# Side-chain replacements in a nanobody against a SnoaL-like protein

The target is a SnoaL-like domain-containing protein from Actinomycetes: MSQQNIELVRGGYQSFANGDTESLMALFDEDIEWVQPGESAVSGTYRGKAELGEFLVALAAKEPTISPRRFLADGETVIVLSEATIGGETGHSAEVYTIRNGKTMRVQVYGDTAMMERQYGRKPVAATG

The starting binder is a nanobody (VHH): QVQLQESGGGLVQPGGSLRLSCSASGSDSDVYPMGWYRQALGKQRELVANISLSGRINYIDSVKGRFTISRDNAKNMVYLQMNSLKPEDTAVYFCNAIAARGYNLLDAREYWGQGTQVTVSS

A model of the two together, with the target as the first chain:
Amino acid sequence: MSQQNIELVRGGYQSFANGDTESLMALFDEDIEWVQPGESAVSGTYRGKAELGEFLVALAAKEPTISPRRFLADGETVIVLSEATIGGETGHSAEVYTIRNGKTMRVQVYGDTAMMERQYGRKPVAATG
Amino acid sequence: QVQLQESGGGLVQPGGSLRLSCSASGSDSDVYPMGWYRQALGKQRELVANISLSGRINYIDSVKGRFTISRDNAKNMVYLQMNSLKPEDTAVYFCNAIAARGYNLLDAREYWGQGTQVTVSS
Repeated sequence: MSQQNIELVRGGYQSFANGDTESLMALFDEDIEWVQPGESAVSGTYRGKAELGEFLVALAAKEPTISPRRFLADGETVIVLSEATIGGETGHSAEVYTIRNGKTMRVQVYGDTAMMERQYGRKPVAATG
Repeated sequence: QVQLQESGGGLVQPGGSLRLSCSASGSDSDVYPMGWYRQALGKQRELVANISLSGRINYIDSVKGRFTISRDNAKNMVYLQMNSLKPEDTAVYFCNAIAARGYNLLDAREYWGQGTQVTVSS
């Protein structure tokens, strides 16, 4: 169970690196929720495969190298500790996957939001007037 | 190969308005987010607004309520209506787009226009 979930998630990183979008998108549920933290141009909550696809294209446009380093699993949860190199800058993140019935239902990213803001451009600071 | 062409910059007084336009041409690719960044003299480039193909819109807080982004998906045009302009909005404004054939991640590329100057001064 946990090892099967780890291999499913590992396959997603391989598909992303290879540009195999069909295999990558097949791993997600139709109602996938992807949460990208921070205030970058790619930050936000993406619901469903159409929004996820747009997010993945936007993410890929900066040609990131994403290197999963450790996979941890407990029940329906897989946590991946990753390094990402974008624009010659390297940051670290954890991607927390929720998996049910062999499909990814949710991904919550905990990452280097400062690096993402530098590389993808910053969303607004809240205006107080 | 996508080419971005901006227009609509200029000199205006505080409180004035400008409308920036940008067209994306020269490609059989899908154009996903389009938007505007700006760079003031001596400062880093910052996102101003973007709009995705599916209609998700983001603004920086300092322009909310004053700027409106819109797009015409059939023409691959993006517009930035800038109202109630302030001296702090003075910058070079760059059109930006991400394009790829479908969701092909390997040919996803970011494209930039040449920039158009917006100057708000009395």

Residues are numbered sequentially along each chain, without an antibody numbering scheme, and belong to the binder unless marked as the target's. All structures and outcomes are computed, and none has been checked by experiment.

## The site

The site centers on a target helix running through E51, E54, V57, A58, A61 and K62, with small hydrophobic side chains among charged ones. The target's F16 to M25 segment and its C-terminal tail lie nearby.

In the starting design, S52 and S54 of CDR2 hydrogen-bond to target E54, while Y32 of CDR1 rests against target E54 and V57. CDR3 lies along the helix and reaches across to target G19 and T21. This design is the first running best.

## Candidate 1: E110T

Predicted affinity is lower with E110T. The CDR3 glutamate forms a salt bridge with target K62, which a short, neutral threonine cannot reproduce. The candidate has no reliable modelled placement, and the missing charge pair is a likely cause.

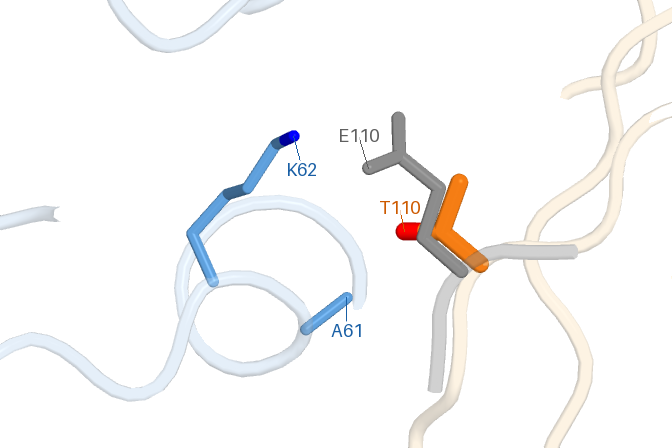
E110T beside target A61 and K62, with the old side chain in gray, the new one in orange and target residues in blue. Throughout, dashed lines are the polar contacts of just the one model drawn; the text counts only contacts that most of the models share.

## Candidate 2: Y103L/L105S

Y103L/L105S is strongly disfavored by the calculation. In CDR3, Y103 covers target G53, E54 and V57 and bonds through its backbone to target T21, while L105 nestles among target F16, L56, V57 and A60. Shrinking both side chains probably gives up hydrophobic burial, although the resulting complex is too uncertain to inspect.

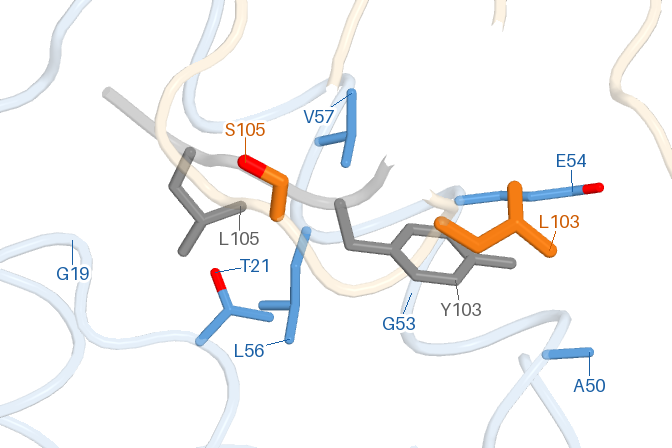
Y103L/L105S with target residues including T21, G53, E54, L56 and V57.

## Candidate 3: G102L/L106Y

G102L/L106Y is predicted to weaken binding greatly, and yields no dependable arrangement. Beforehand, G102 only grazes target V57, and L106 lies against target N18 and G19. Leucine restricts the backbone more than glycine and tyrosine adds bulk, so either replacement could disturb CDR3.

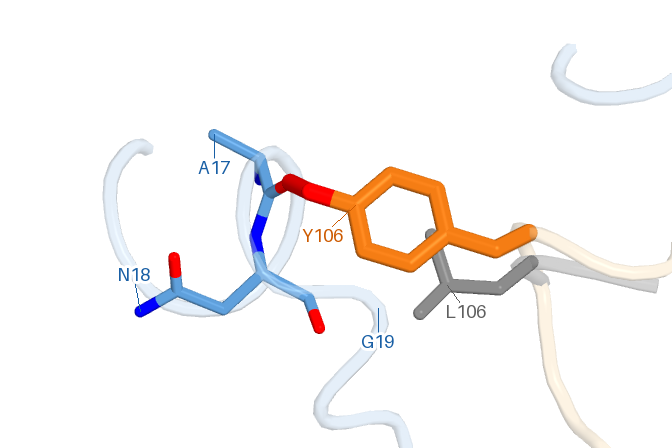
L106Y next to target A17, N18 and G19.

## Candidate 4: S52D/A100P

With S52D/A100P, predicted affinity is far lower. Aspartate replaces the hydroxyl that bonds to target E54 with a negative charge likely to repel it. Proline may also strain CDR3, where A100 just brushes target V57. No clear binding mode emerges, and the two effects cannot be separated.

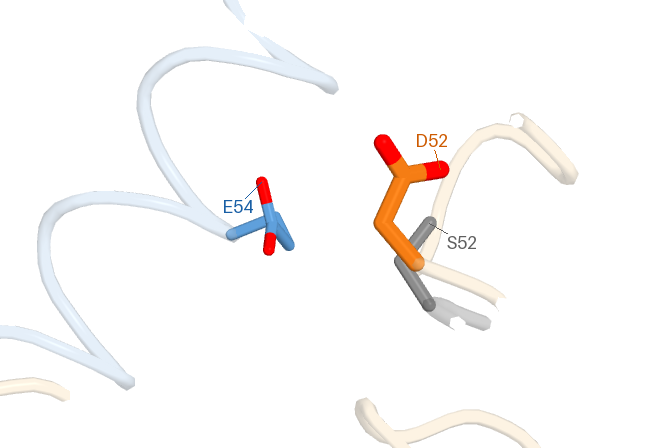
S52D and target E54.

## Candidate 5: Y103G/L106F

The calculation heavily disfavors Y103G/L106F and cannot place the nanobody with confidence. Glycine removes the ring lying on the target helix, while phenylalanine puts a rigid ring where leucine meets target N18 and G19. Either could contribute to the loss.

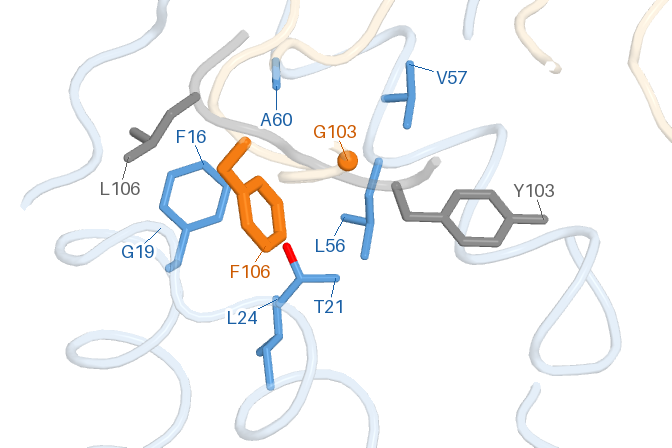
Y103G/L106F with target residues including F16, G19, T21, L24 and V57.

## Candidate 6: N58E/E110D

N58E/E110D sharply lowers predicted affinity, leaving the docking uncertain. N58 in CDR2 has no consistent target partner, whereas E110 pairs with target K62. Aspartate keeps the charge but may be too short for that bridge, and the new acid at position 58 could also be responsible.

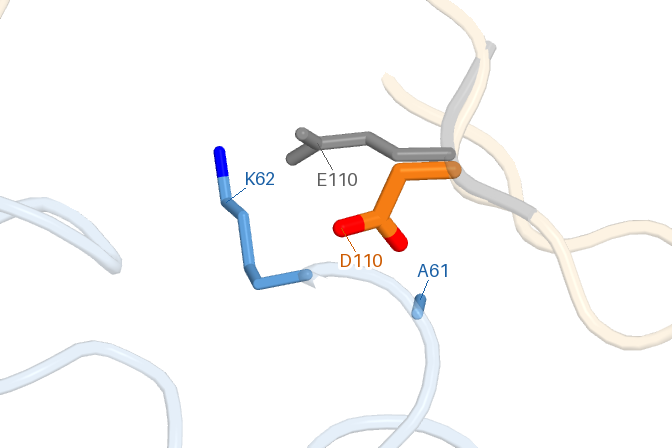
E110D near target A61 and K62, with the variant superimposed on the earlier design's pose.

## Candidate 7: L106M

L106M leaves predicted affinity essentially unchanged. Methionine still touches target G19, though it no longer packs against target N18. A flexible hydrophobic chain of similar size seems acceptable here, but the starting design remains the running best.

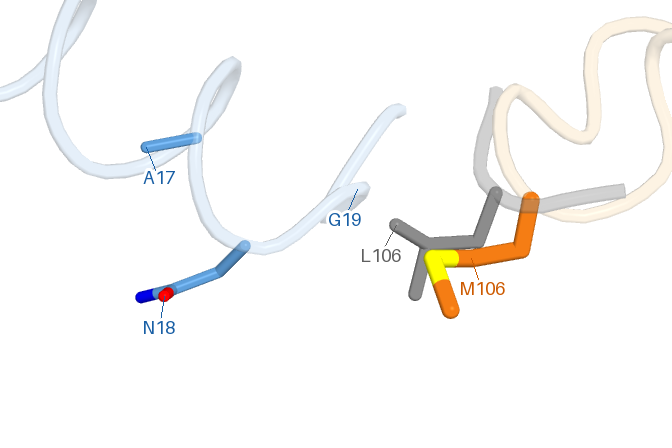
L106M alongside target A17, N18 and G19.

## Candidate 8: Y103S

Y103S is predicted to weaken binding. Serine is too small to cover target G53, E54 and V57 as tyrosine does, and the modelled complex becomes unreliable. This single replacement suggests that the ring helps seat the starting design.

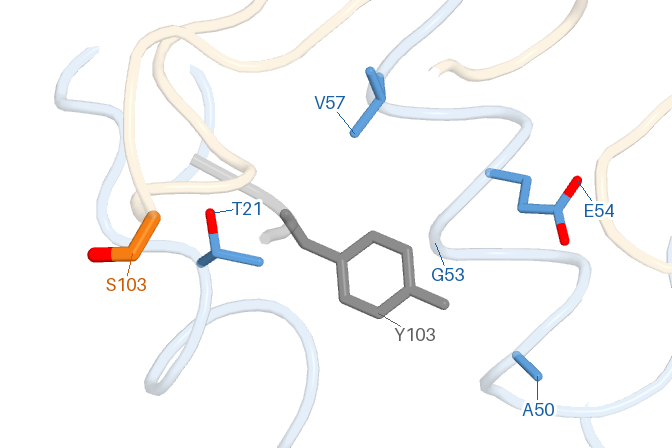
Y103S overlaid on the earlier design's pose, with target T21, A50, G53, E54 and V57.

## Candidate 9: P33Y

Predicted affinity is higher with P33Y. The CDR1 proline scarcely reaches target A58, whereas tyrosine packs against both target E54 and A58. This added coverage of the helix apparently outweighs losing the hydrogen bond from framework Y37 to the backbone of target Y120 and the contact of I98 with target A61. The candidate becomes the running best.

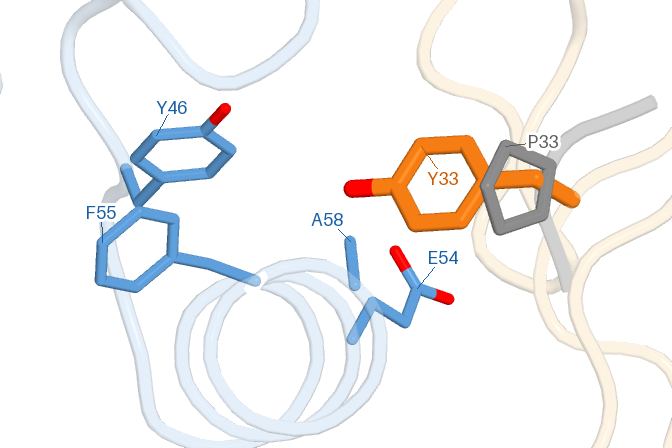
P33Y among target Y46, E54, F55 and A58.

## Candidate 10: Y33F/Y103N

The calculation rates Y33F/Y103N about level with the running best, so it is not kept. Phenylalanine preserves the packing on target E54 and A58, suggesting that the ring matters more than its hydroxyl.

N103 gives up the tyrosine's contacts with target T21 and G53, and L105 leaves target F16, L56 and A60. In possible compensation, N104 hydrogen-bonds to target G19 and T21, and I98 regains target A61.

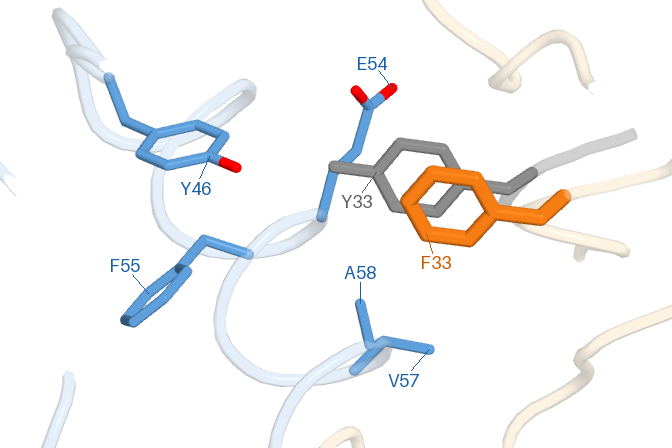
Y33F with target Y46, E54, F55, V57 and A58.

## Candidate 11: Y103G

Y103G makes little difference to predicted affinity, and the running best stands. Position 103 again releases target T21 and G53, and I98 and L105 lose some packing. Meanwhile N104 bonds to target G19 and T21, and Y33 to the backbone of target E54. The contrast with Y103S suggests that the ring at 103 becomes dispensable once position 33 is aromatic, though glycine and serine may also behave differently.

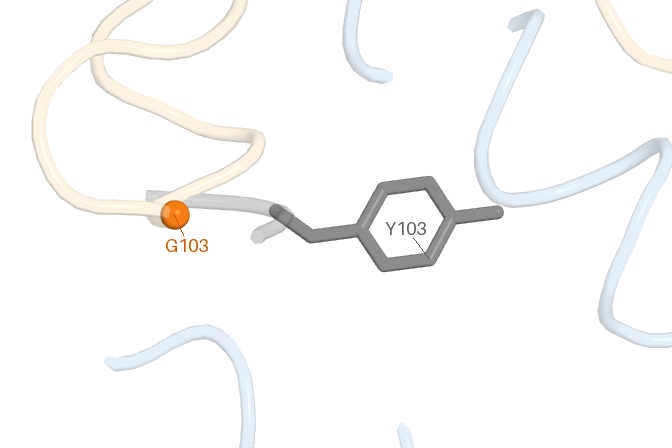
Y103G with the old binder superimposed on the new pose and no target residue near enough to draw.

## Candidate 12: G102K/A108S

G102K/A108S is predicted to strengthen binding. In CDR3, A108 rests on target V57, A60 and A61. Serine stays against target V57 and A61 and adds hydrogen bonds to their backbone, as a small polar side chain can at close range. Position 102 has no stable contact before or after, so serine is the likelier contributor, but neither replacement is tested alone.

Elsewhere, Y103 leaves target T21 and G53, N104 bonds to target T21, A100 meets target V57, and Y33 bonds to the backbone of target E54. Both replacements are carried forward.

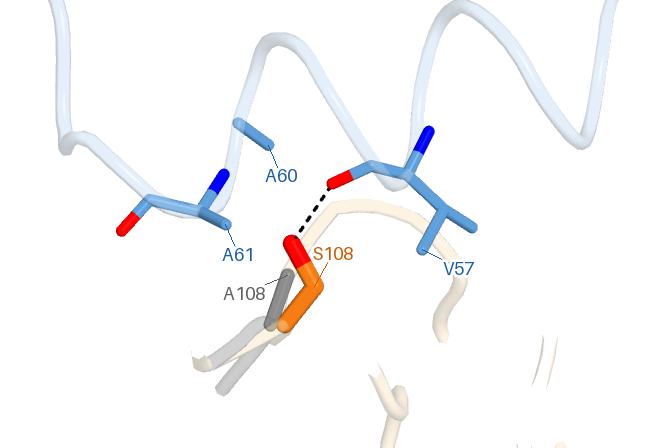
A108S beside target V57, A60 and A61.

## Candidate 13: S54N/L106H

Predicted affinity falls steeply with S54N/L106H. N54 retains the serine's hydrogen bonding to target E54. In the running best, L106 now sits against target F16, G19 and L24, with its backbone bonded to target T21. Histidine instead bonds to the backbone of target A17, N18 and G19, while L105 returns to target F16, L56 and A60.

The new polar bonds may not repay the lost leucine burial. However, Y32 and Y33 also lose interactions with target E54, and R56 its packing on target E51, so S54N may share the blame.

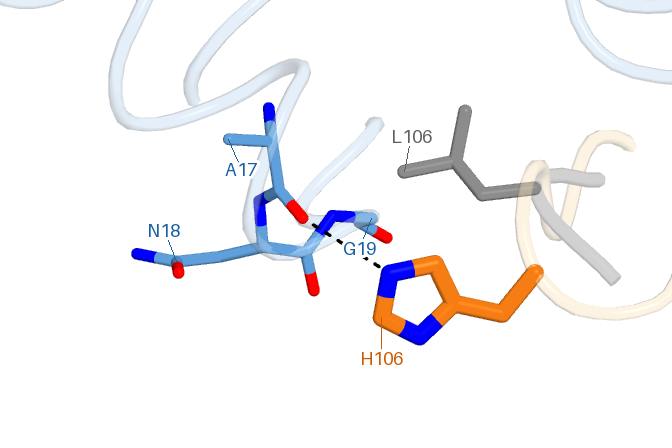
L106H near target A17, N18 and G19, with the old binder overlaid on the new pose.

## Candidate 14: Y32L/R56K

Y32L/R56K is disfavored by a wide margin and gives no trustworthy modelled complex. Y32 lies on target E54 and V57. R56 in CDR2 bonds to the backbone of target T45, leans on target Y46 and forms a salt bridge with target E51. Lysine keeps the charge without arginine's flat, hydrogen-bonding head, and leucine lacks tyrosine's broad face, so either loss could matter.

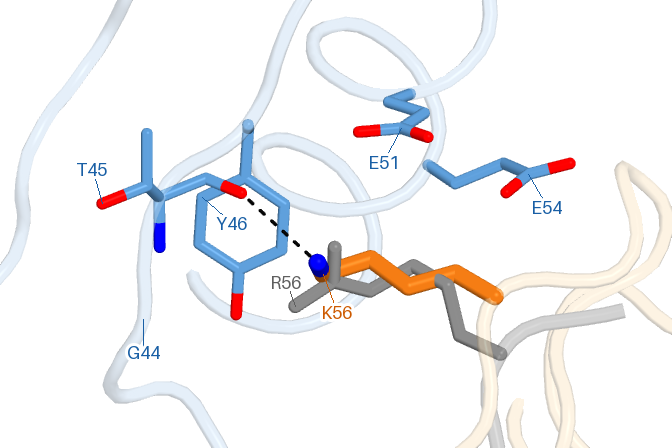
R56K with target G44, T45, Y46, E51 and E54.

## Candidate 15: N58D/Y103G

The calculation favors N58D/Y103G, making it the running best. Position 58 only skims target K123 before and after, and position 103 has no steady partner in either design. N104 gains a hydrogen bond to the backbone of target G19. Aspartate may attract the lysine and glycine may let CDR3 relax, but the contacts do not settle the cause.

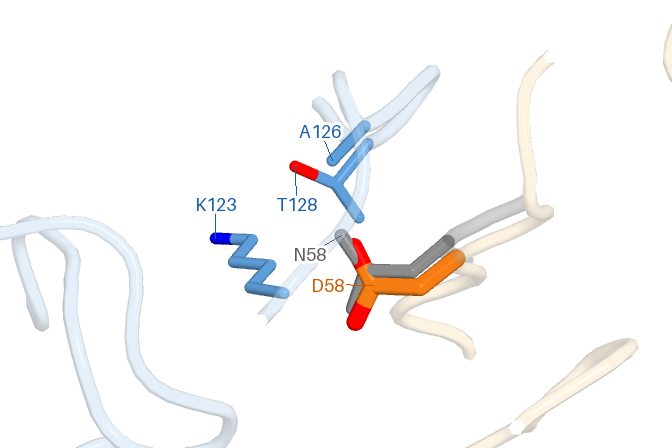
N58D with target K123, A126 and T128.

## The final design

The overall best carries P33Y/N58D/G102K/Y103G/A108S and has far higher predicted affinity than the start: QVQLQESGGGLVQPGGSLRLSCSASGSDSDVYYMGWYRQALGKQRELVANISLSGRIDYIDSVKGRFTISRDNAKNMVYLQMNSLKPEDTAVYFCNAIAARKGNLLDSREYWGQGTQVTVSS

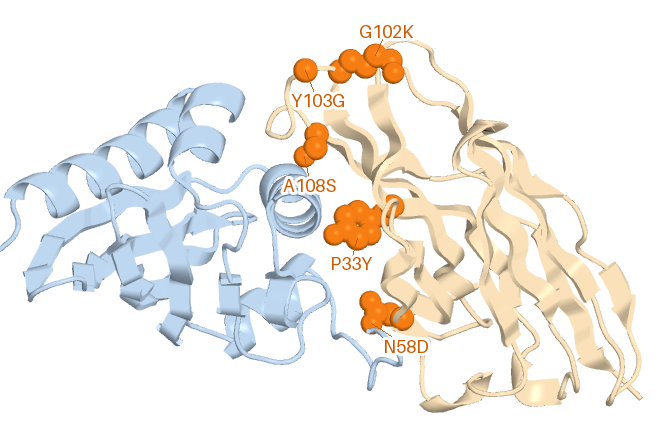
The whole final complex, with the target in pale blue, the binder in pale orange and side chains that differ from the start as orange spheres.

## What this target wants from a binder

The predictions favor a binder that surrounds target E54 and covers the adjacent V57 and A58 of the same helix. In the confidently modelled final complex, S52 and S54 supply small hydrogen-bonding side chains, Y32 and Y33 supply aromatic faces, and I98 and A100 add hydrophobic packing. The ring at 33 is the only gain traced to a single replacement. Toward the ends of this stretch, R56 pairs with target E51 and E110 with target K62, while a small hydroxyl at 108 reaches the helix backbone.

Beside the helix, the favored design uses L105 against target M25 and V57, L106 against target F16 and L24, and polar N104 at target G19 and T21. Position 103 tolerates glycine once Y33 is present, and methionine is tolerated at 106 in the starting design.

The predictions argue against replacing E110, or trimming Y103 without the ring at 33. They also disfavor an acid at 52, serine at 105, rings at 106 and replacing Y32 and R56, although these last warnings all rest on paired replacements.